# Mutations at the interface of an antibody Fv with a Pseudomonas thioredoxin domain-containing protein

Target, a thioredoxin domain-containing protein from Pseudomonas (possibly a single domain of it): MTLQSVDASTFEAVVLKSSVPVIVLFSDESKKSSKNMTSSLETAAEDQGSKIKVVNKALDKSGPIEKNPAYDVQSAPTTLFFKNGKLERTIVGFYNYSDVFKAWVDELAKA

Starting Fv, heavy chain (HC) and light chain (LC) variable domains: VH: EVQLVESGGNLVQPGGSLRLSCEVSGFTVSDYHMSWVRQAPGQGLEWLSIIYDDGNIVYAESVKDRFTISRPDSKNTLYLQMNSLRAEDTGTYFCARYKVSRFLGMDVWGQGTTVTVSS VL: DIQMTQSPSSLSASVGDRVTITCQASQDIKKDVNWYQQKPGKAPKLLIYGTSNLHTGVSSKFSGSGSGTHFTLTISSLQPEDIATYYCQQYYSPRFSFGGGTKVEIK

Here is the predicted structure of the unmutated complex.
């Protein structure tokens, strides 16, 4: 139910060097939309099982991950899809796990 | 009837500030993603910022740290606060509403308001 | 940031001609492209979203295709009301960007 957490010190090992695709949620527990996106990603994790890894990172706007020009995470919730250490998609805001968002997750999960 | 009306465009000196308004009718501004887009005279479109329906905000690099998008809940109005204005900020500023879809297309636009930054 | 390069920058064609406008992305953006029409002195108007979906009320003479880095907008039979500048827009990156535009005129 609760997503695994990562921080700046564990990001490379858990996300970039993962053998399966990784979805990273940058979150802010004080925002309703961030809580809603957490629920959507918990549903995605259940649906996809071992095909993907879904992790949570508390948003630190001044942090080295968020300020990396390749990611530039300016707000929560923001969701990054990684495959083989490469950023595949950036999603800003809340989406229910259905329709286009589910299709994006399904595509990421393909071998 | 869905309508967006921009106002507040003016002549301003470099380094100055200006606040643009986009009055919205026919829908609630916070139910949609909203953007500002500008067009310099005789030039193409430049996307500036989005505020998502959940309050998330993203800025173009060119205006990050100088411009602030907002939509106070007590008003049905989108704002753009522009600080540290430069000559290259001259242009027509449009507000736009996003289609209610995940494809992030701007389906409703205002007519624009003109900002001139010159010494 | 993702650069969108449109070509040609302008074109002139006869009434009834099939017109194709291209948009090249600086990186793989999957299918995350929208197309807009802007007539002189007017605001832009959404034509195509998500590469190939026709926006409500838009003529079926407009169609879009592509994936990855190469995208096209096609006007099947050019008419005088189609004189405009056409823009592609990517939304793959959270920092959206437009192409430079393609001005379409009639000979």
């Amino acid at each position: 139910m609760t997503l695994q957490s990562v921080d700046a010190s564990t990001f490379e090992a858990v996300v970039l060097k993962s053998s399966v695709p990784v979805i990273v949620l940058f979150s802010d527990e004080s925002k309703k939309s961030s809580k809603n996106m957490t629920s959507s990603l918990e549903t995605a994790a259940e649906d996809q099982g071992s095909k993907i890894k879904v992790v949570n990172k508390a948003l630190d706007k001044s942090g080295p991950i968020e300020k990396n020009p390749a990611y530039d995470v300016q707000s929560a919730p923001t969701t990054l899809f990684f495959k083989n250490g490469k950023l595949e998609r950036t999603i800003v805001g809340f989406y229910n796990y259905s329709d286009v968002f589910k299709a994006w997750v399904d595509e990421l999960a393909k071998a | 009837e869905v309508q967006l009306v921009e106002s507040g465009g003016n002549l301003v000196q470099p380094g100055g500030s200006l606040r643009l308004s986009c009055e919205v009718s026919g829908f609630t501004v916070s139910d949609y993603h909203m953007s500002w887009v500008r067009q310099a005279p005789g030039q193409g479109l430049e996307w500036l910022s989005i505020i998502y329906d959940d309050g998330n905000i993203v800025y173009a690099e060119s205006v990050k740290d100088r411009f602030t998008i907002s939509r106070p809940d007590s008003k049905n109005t989108l704002y753009l606060q522009m600080n540290s204005l430069r000559a290259e900020d001259t242009g027509t500023y449009f507000c736009a509403r996003y289609k209610v879809s995940r494809f992030l297309g701007m389906d409703v636009w205002g007519q624009g308001t003109t900002v001139t930054v010159s010494s | 940031d993702i650069q969108m390069t449109q070509s040609p920058s302008s074109l002139s064609a006869s009434v009834g001609d099939r017109v194709t406008i291209t948009c090249q992305a600086s990186q793989d953006i999957k299918k995350d492209v929208n197309w807009y029409q802007q007539k002189p002195g007017k605001a832009p108007k959404l034509l195509i979203y998500g590469t190939s979906n026709l926006h409500t009320g838009v003529s079926s003479k407009f169609s879009g295709s592509g994936s990855g880095t190469h995208f096209t907008l096609t006007i099947s039979s050019l008419q005088p009301e189609d004189i405009a500048t056409y823009y592609c827009q990517q939304y793959y990156s959270p920092r959206f960007s437009f192409g430079g535009g393609t001005k379409v005129e009639i000979k």

Numbering is sequential along each chain; binder residues carry an HC or LC prefix and target residues carry none. All structures and binding outcomes described here were computed, and none was measured.

The site centred on a target strand containing Glu88, Arg89, Thr90 and Val92, with neighbouring loops and helices. In the starting model, CDR-H2 lay against Val92, Ser33, Gln74, Ser75 and Phe94, while CDR-H3 reached Tyr95, Val100 and Trp104. The LC met the strand and Asp72. Each mutant was made from, and compared with, the running best, initially the starting Fv.

## CDR-H2 and CDR-L3 near the target loops

HC D53S replaced a CDR-H2 aspartate that had no steady contact with the target. The model suggested that it left affinity lower than before. The mutant could not be placed reliably on the target. Direct contacts did not explain this, although the aspartate may have supported the shape of its loop.

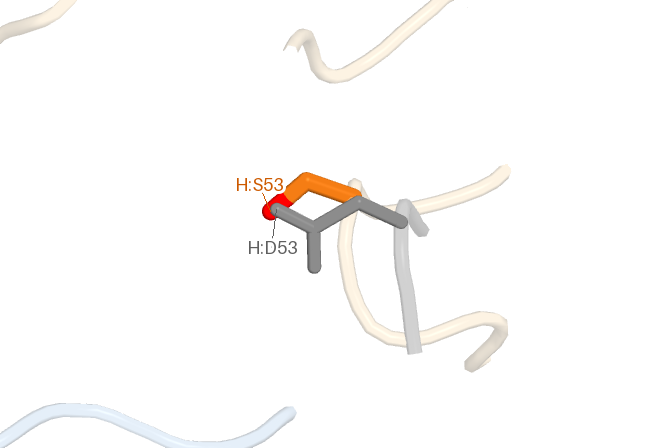
HC D53S is shown with the old side chain in gray and the new one in orange; target residues, blue in the close-ups, were too distant to be drawn here. Each close-up shows one of several predicted models, with close polar atoms joined by dashes; only those that persist from model to model count as bonds in the text.

LC R95N removed a CDR-L3 arginine that formed a salt bridge with Asp72. Introducing it lowered the predicted affinity. The binding mode became uncertain, plausibly because a short, neutral amide could not replace the charge pair.

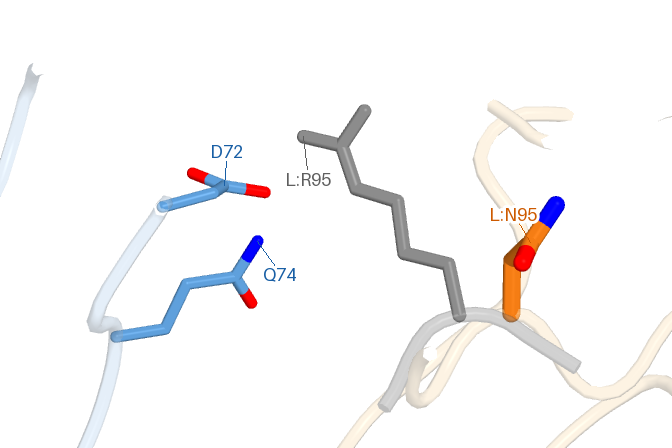
LC R95N is shown with target Asp72 and Gln74.

HC N56P changed a CDR-H2 asparagine that hydrogen-bonded to Ser75 and rested against Ser75 and Val92. The computed binding call was a large gain, and this mutant became the running best. HC Pro56 kept only the Val92 contact, but backbone hydrogen bonds appeared from HC Asp54 to Ser33 and from HC Ile57 to Ser75. The salt bridges from LC Lys30 to Glu88 and from LC Asp32 to Arg89 were lost. Proline probably stiffened the loop in a favourable shape while offering Val92 a compact nonpolar surface.

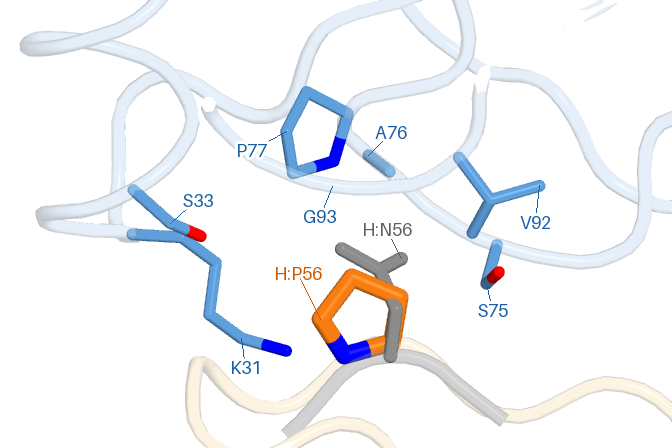
HC N56P is shown with nearby target residues, including Ser33, Ser75, Pro77 and Val92.

## CDR-L1 and the target helix

LC K30F altered a CDR-L1 lysine that had no steady target partner in the running best. Predicted binding under this mutation was impaired. The phenylalanine lay against Ala103, Trp104 and Glu107, and LC Asp32 regained Arg89, but the Fv shifted and lost its backbone hydrogen bonds to Ser33, Ser75 and Gln74. The new packing apparently did not make up for the disturbance to CDR-H2.

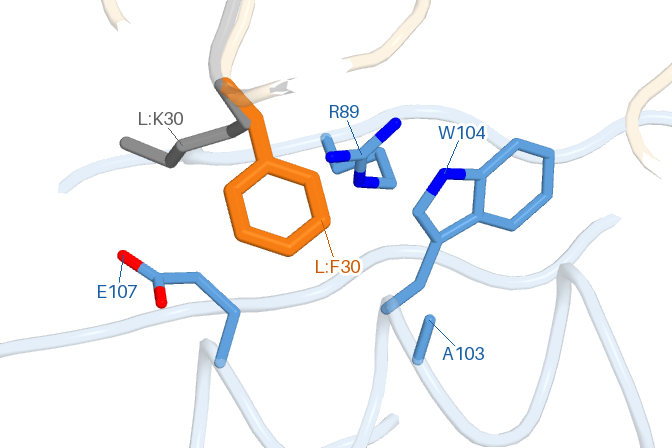
LC K30F is shown with target Arg89, Ala103, Trp104 and Glu107, the old binder laid onto the new pose.

## The surroundings of Val92 and Asp72

HC D54T replaced the CDR-H2 aspartate that leaned on Ser33, bonded to it through its own backbone, and hydrogen-bonded to the Phe94 backbone. Relative to the running best, modelled affinity was greatly lowered. No dependable pose emerged. The branched, neutral threonine presumably could not reproduce the hydrogen-bonding geometry of the carboxylate.

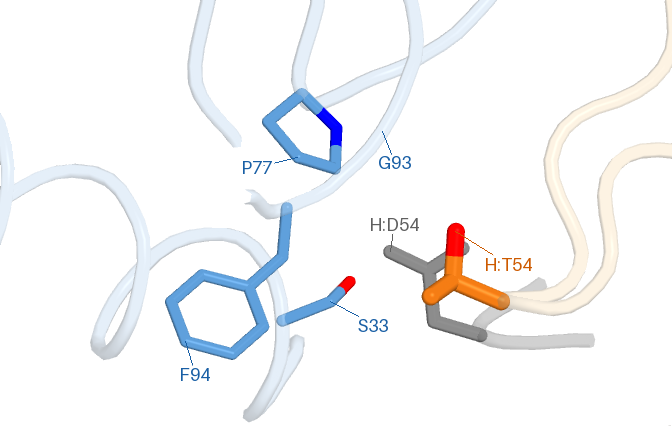
HC D54T is shown with target Ser33, Pro77, Gly93 and Phe94.

HC P56R exchanged the proline resting on Val92 for arginine. The model suggested that affinity fell far below that of the running best. The Fv had no well-defined position, consistent with a long, charged side chain crowding the site and freeing the loop backbone.

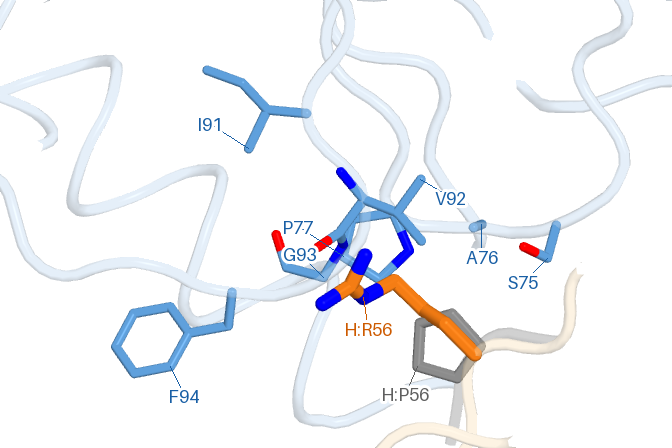
HC P56R is laid onto the earlier design's pose, with target residues including Ser75, Pro77 and Val92.

HC P56L put leucine in place of the same proline beside Val92. Introducing it sharply reduced the predicted affinity. Again the complex could not be modelled with confidence. Hydrophobicity alone therefore seemed insufficient, and the compact shape or backbone restraint of proline was the likelier requirement.

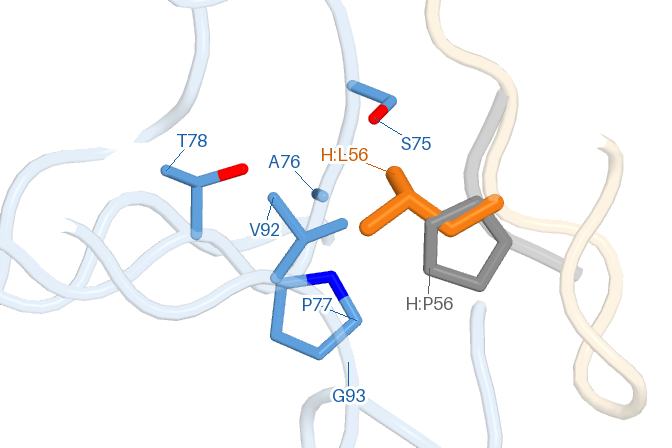
HC P56L is laid onto the earlier design's pose, with target residues including Ser75, Pro77 and Val92.

LC R95T removed the arginine that both lay against Asp72 and paired with its charge. The computed binding call was a large loss. Threonine found no lasting partner, and the Fv shifted, regaining the Glu88 salt bridge but giving up the backbone bonds to Ser33, Ser75 and Gln74. Together with LC R95N, this suggested that a long, positive side chain helped anchor these poses.

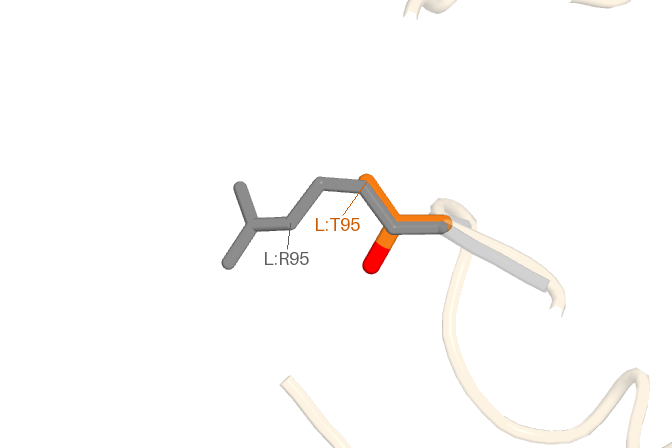
LC R95T is shown with the old binder laid onto the new pose and no target residue near enough to draw.

HC Y59P changed a tyrosine at the end of CDR-H2 whose backbone hydrogen-bonded to Gln74. Predicted binding was improved, and HC N56P/Y59P became the running best. The new proline made no steady target contact, and the pose shifted. HC His33 gained a hydrogen bond to Tyr95, and HC Phe103 settled against Asp99 and Val100, while the backbone bonds to Ser33 and Ser75 and the contact of HC Val58 with Val92 disappeared. The benefit was probably indirect, arising from a reseating that favoured CDR-H1 and CDR-H3.

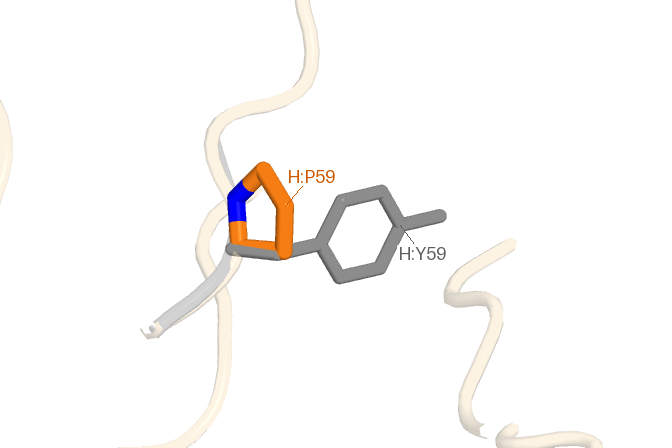
HC Y59P is shown with the old binder laid onto the new pose and no target residue within drawing range.

HC D54Y replaced the aspartate, which now nestled against Ser33, Gly93 and Phe94 and still bonded to the Phe94 backbone. Relative to the running best, computed affinity was greatly lowered. The Fv adopted a different pose, with the tyrosine against Phe94, Tyr95 and Asn96 and hydrogen-bonded to the Asn96 backbone. As with threonine, the likely cause was loss of the well-fitted carboxylate, here compounded by bulk.

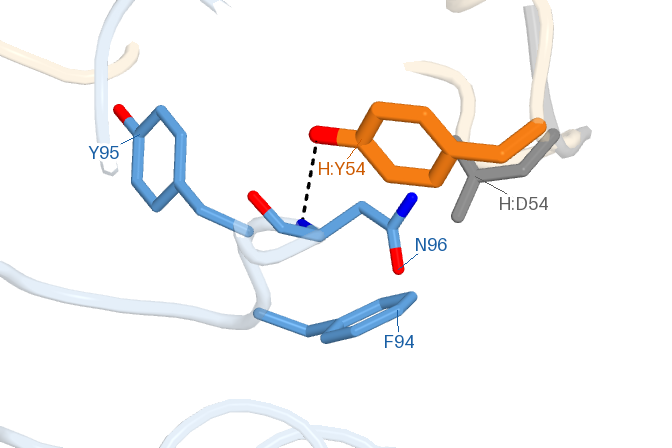
HC D54Y is shown with target Phe94, Tyr95 and Asn96, the old binder laid onto the new pose.

## CDR-H3 and the helix around Val100

HC S101R enlarged a CDR-H3 serine that only grazed Asp99. The model suggested that it left affinity much lower than before. The arginine merely brushed Asn96, Ser98 and Asp99, without forming a salt bridge. HC Val58 regained Val92, but HC Phe103 lost Asp99 and Ala103, and LC Tyr91 lost Val100. The long side chain may have prevented close approach to the helix.

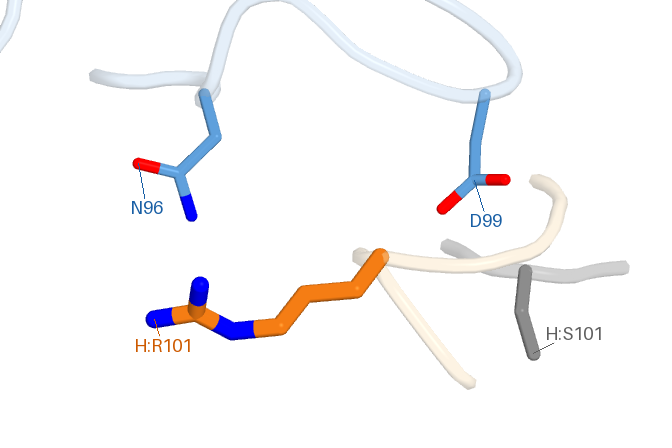
HC S101R is shown with target Asn96 and Asp99, the old binder laid onto the new pose.

HC F103Y added a hydroxyl to the CDR-H3 ring lying across Asp99, Val100 and Ala103. Introducing it lowered the expected affinity. Tyrosine retained Val100 and Ala103 but not Asp99. The hydroxyl gained no hydrogen bond to the target and may have unsettled the fit of the ring.

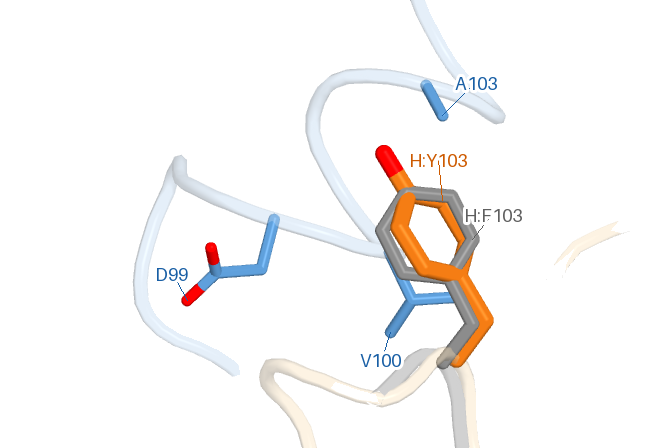
HC F103Y is shown with target Asp99, Val100 and Ala103.

## The central strand and the region of Tyr95

LC P94I replaced a CDR-L3 proline that sat on Thr90 and Val92. The computed binding call was essentially no change, and the proline was retained. Isoleucine touched the same residues, suggesting that nonpolar coverage mattered more here than backbone restraint.

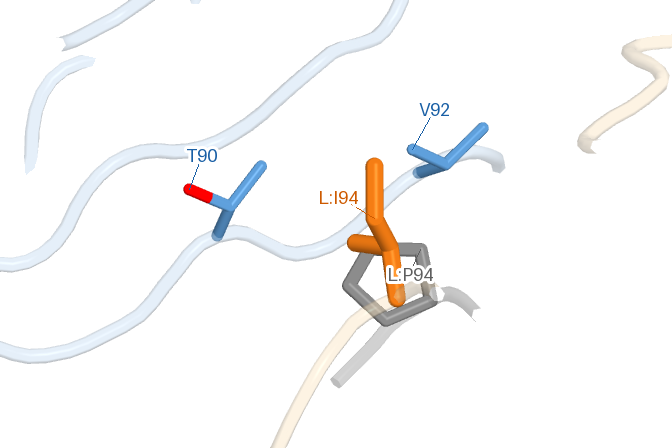
LC P94I is shown with target Thr90 and Val92.

HC H33V removed the CDR-H1 histidine that hydrogen-bonded to Tyr95. Predicted binding was severely impaired. Valine did not engage the target. HC Val58 recovered Val92, but contacts lapsed between HC Asp54 and Gly93, HC Phe103 and Ala103, and LC Lys30 and Glu88, a salt bridge present again in the running best. The histidine bond, which valine cannot make, probably helped align the wider interface.

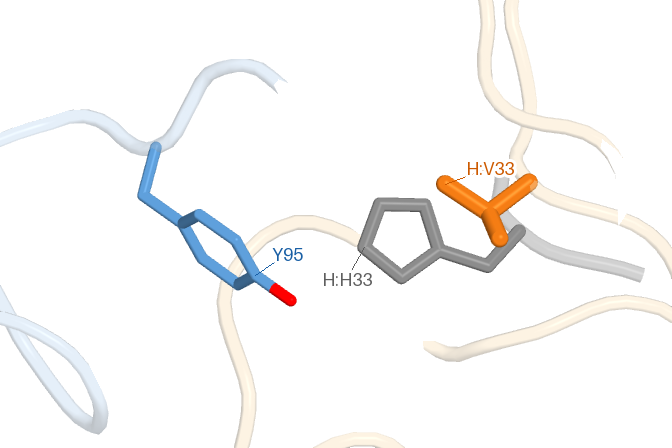
HC H33V is shown with target Tyr95.

HC F103V substituted a small, branched side chain for the ring covering Asp99, Val100 and Ala103. Relative to the running best, modelled affinity dropped steeply. Valine only skimmed Tyr95. The hydrogen bonds from HC His33 to Tyr95 and from LC Asp32 to Trp104 were lost, as was the packing of LC Tyr91 on Val100. Taken with the milder effect of tyrosine, this pointed to a need for a broad, nonpolar ring.

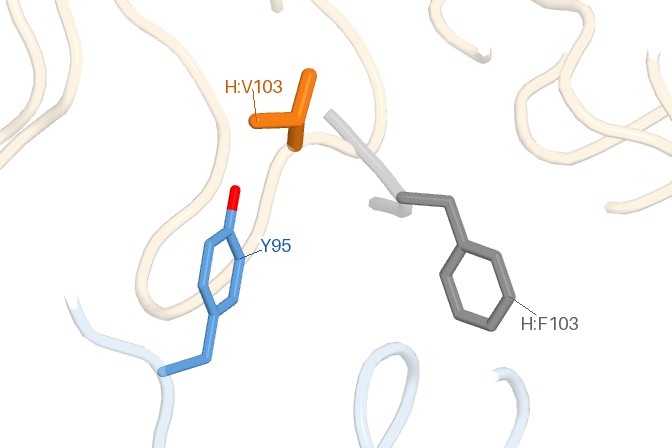
HC F103V is shown with target Tyr95, the old binder laid onto the new pose.

LC Y92G removed a CDR-L3 side chain that lay along Arg89, at a position that also hydrogen-bonded to the Glu88 backbone. The model suggested that affinity ended up far lower. No trustworthy placement was obtained. Glycine presumably both uncovered the strand and loosened the loop.

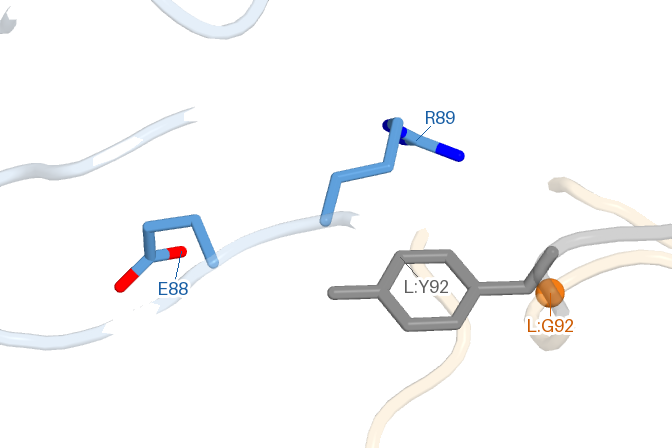
LC Y92G is laid onto the earlier design's pose, with target Glu88 and Arg89.

## The resulting design and the preferences of the site

The best design overall was HC N56P/Y59P, which had a confidently modelled interface and was predicted to bind far better than the starting Fv.

Its sequence: VH: EVQLVESGGNLVQPGGSLRLSCEVSGFTVSDYHMSWVRQAPGQGLEWLSIIYDDGPIVPAESVKDRFTISRPDSKNTLYLQMNSLRAEDTGTYFCARYKVSRFLGMDVWGQGTTVTVSS VL: DIQMTQSPSSLSASVGDRVTITCQASQDIKKDVNWYQQKPGKAPKLLIYGTSNLHTGVSSKFSGSGSGTHFTLTISSLQPEDIATYYCQQYYSPRFSFGGGTKVEIK

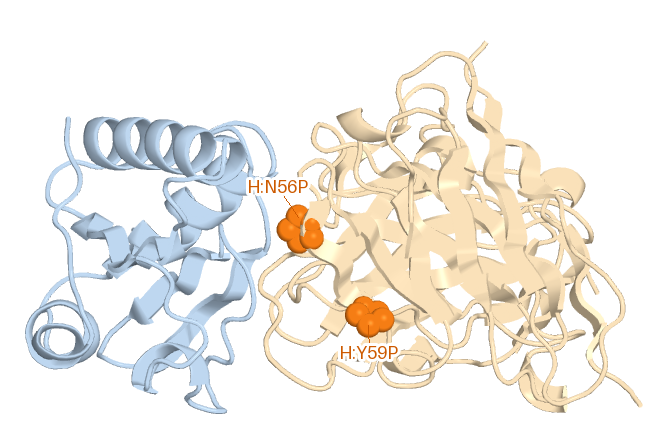
The whole final complex is shown with the target in pale blue, the binder in pale orange and the side chains changed by HC N56P/Y59P as orange spheres.

The predictions favoured prolines in CDR-H2, with HC Pro56 against Val92 and HC Pro59 apparently acting through the pose. Beside them, they favoured aspartate at HC 54 for the Phe94 backbone, hydrogen-bonding histidine at HC 33 for Tyr95, and phenylalanine at HC 103 across Asp99, Val100 and Ala103. On the strand, they favoured tyrosine at LC 92 along Arg89 and a nonpolar residue, proline or isoleucine, at LC 94 over Thr90 and Val92.

LC Lys30 and LC Asp32 complemented the charges of Glu88 and Arg89. HC Val100, HC Leu104 and LC Tyr91 together covered Tyr95, Val100 and Trp104, although these positions and LC Asp32 were never varied. HC Asp53 and LC Arg95 were preferred in the earlier poses where they were tested.

The predictions argued against bulky replacements at HC 54, HC 56 and HC 101, against phenylalanine at LC 30, and against shrinking the rings at HC 103 and LC 92 or adding a hydroxyl to HC Phe103. A new local contact was no sure benefit when it moved the Fv away from its existing anchors.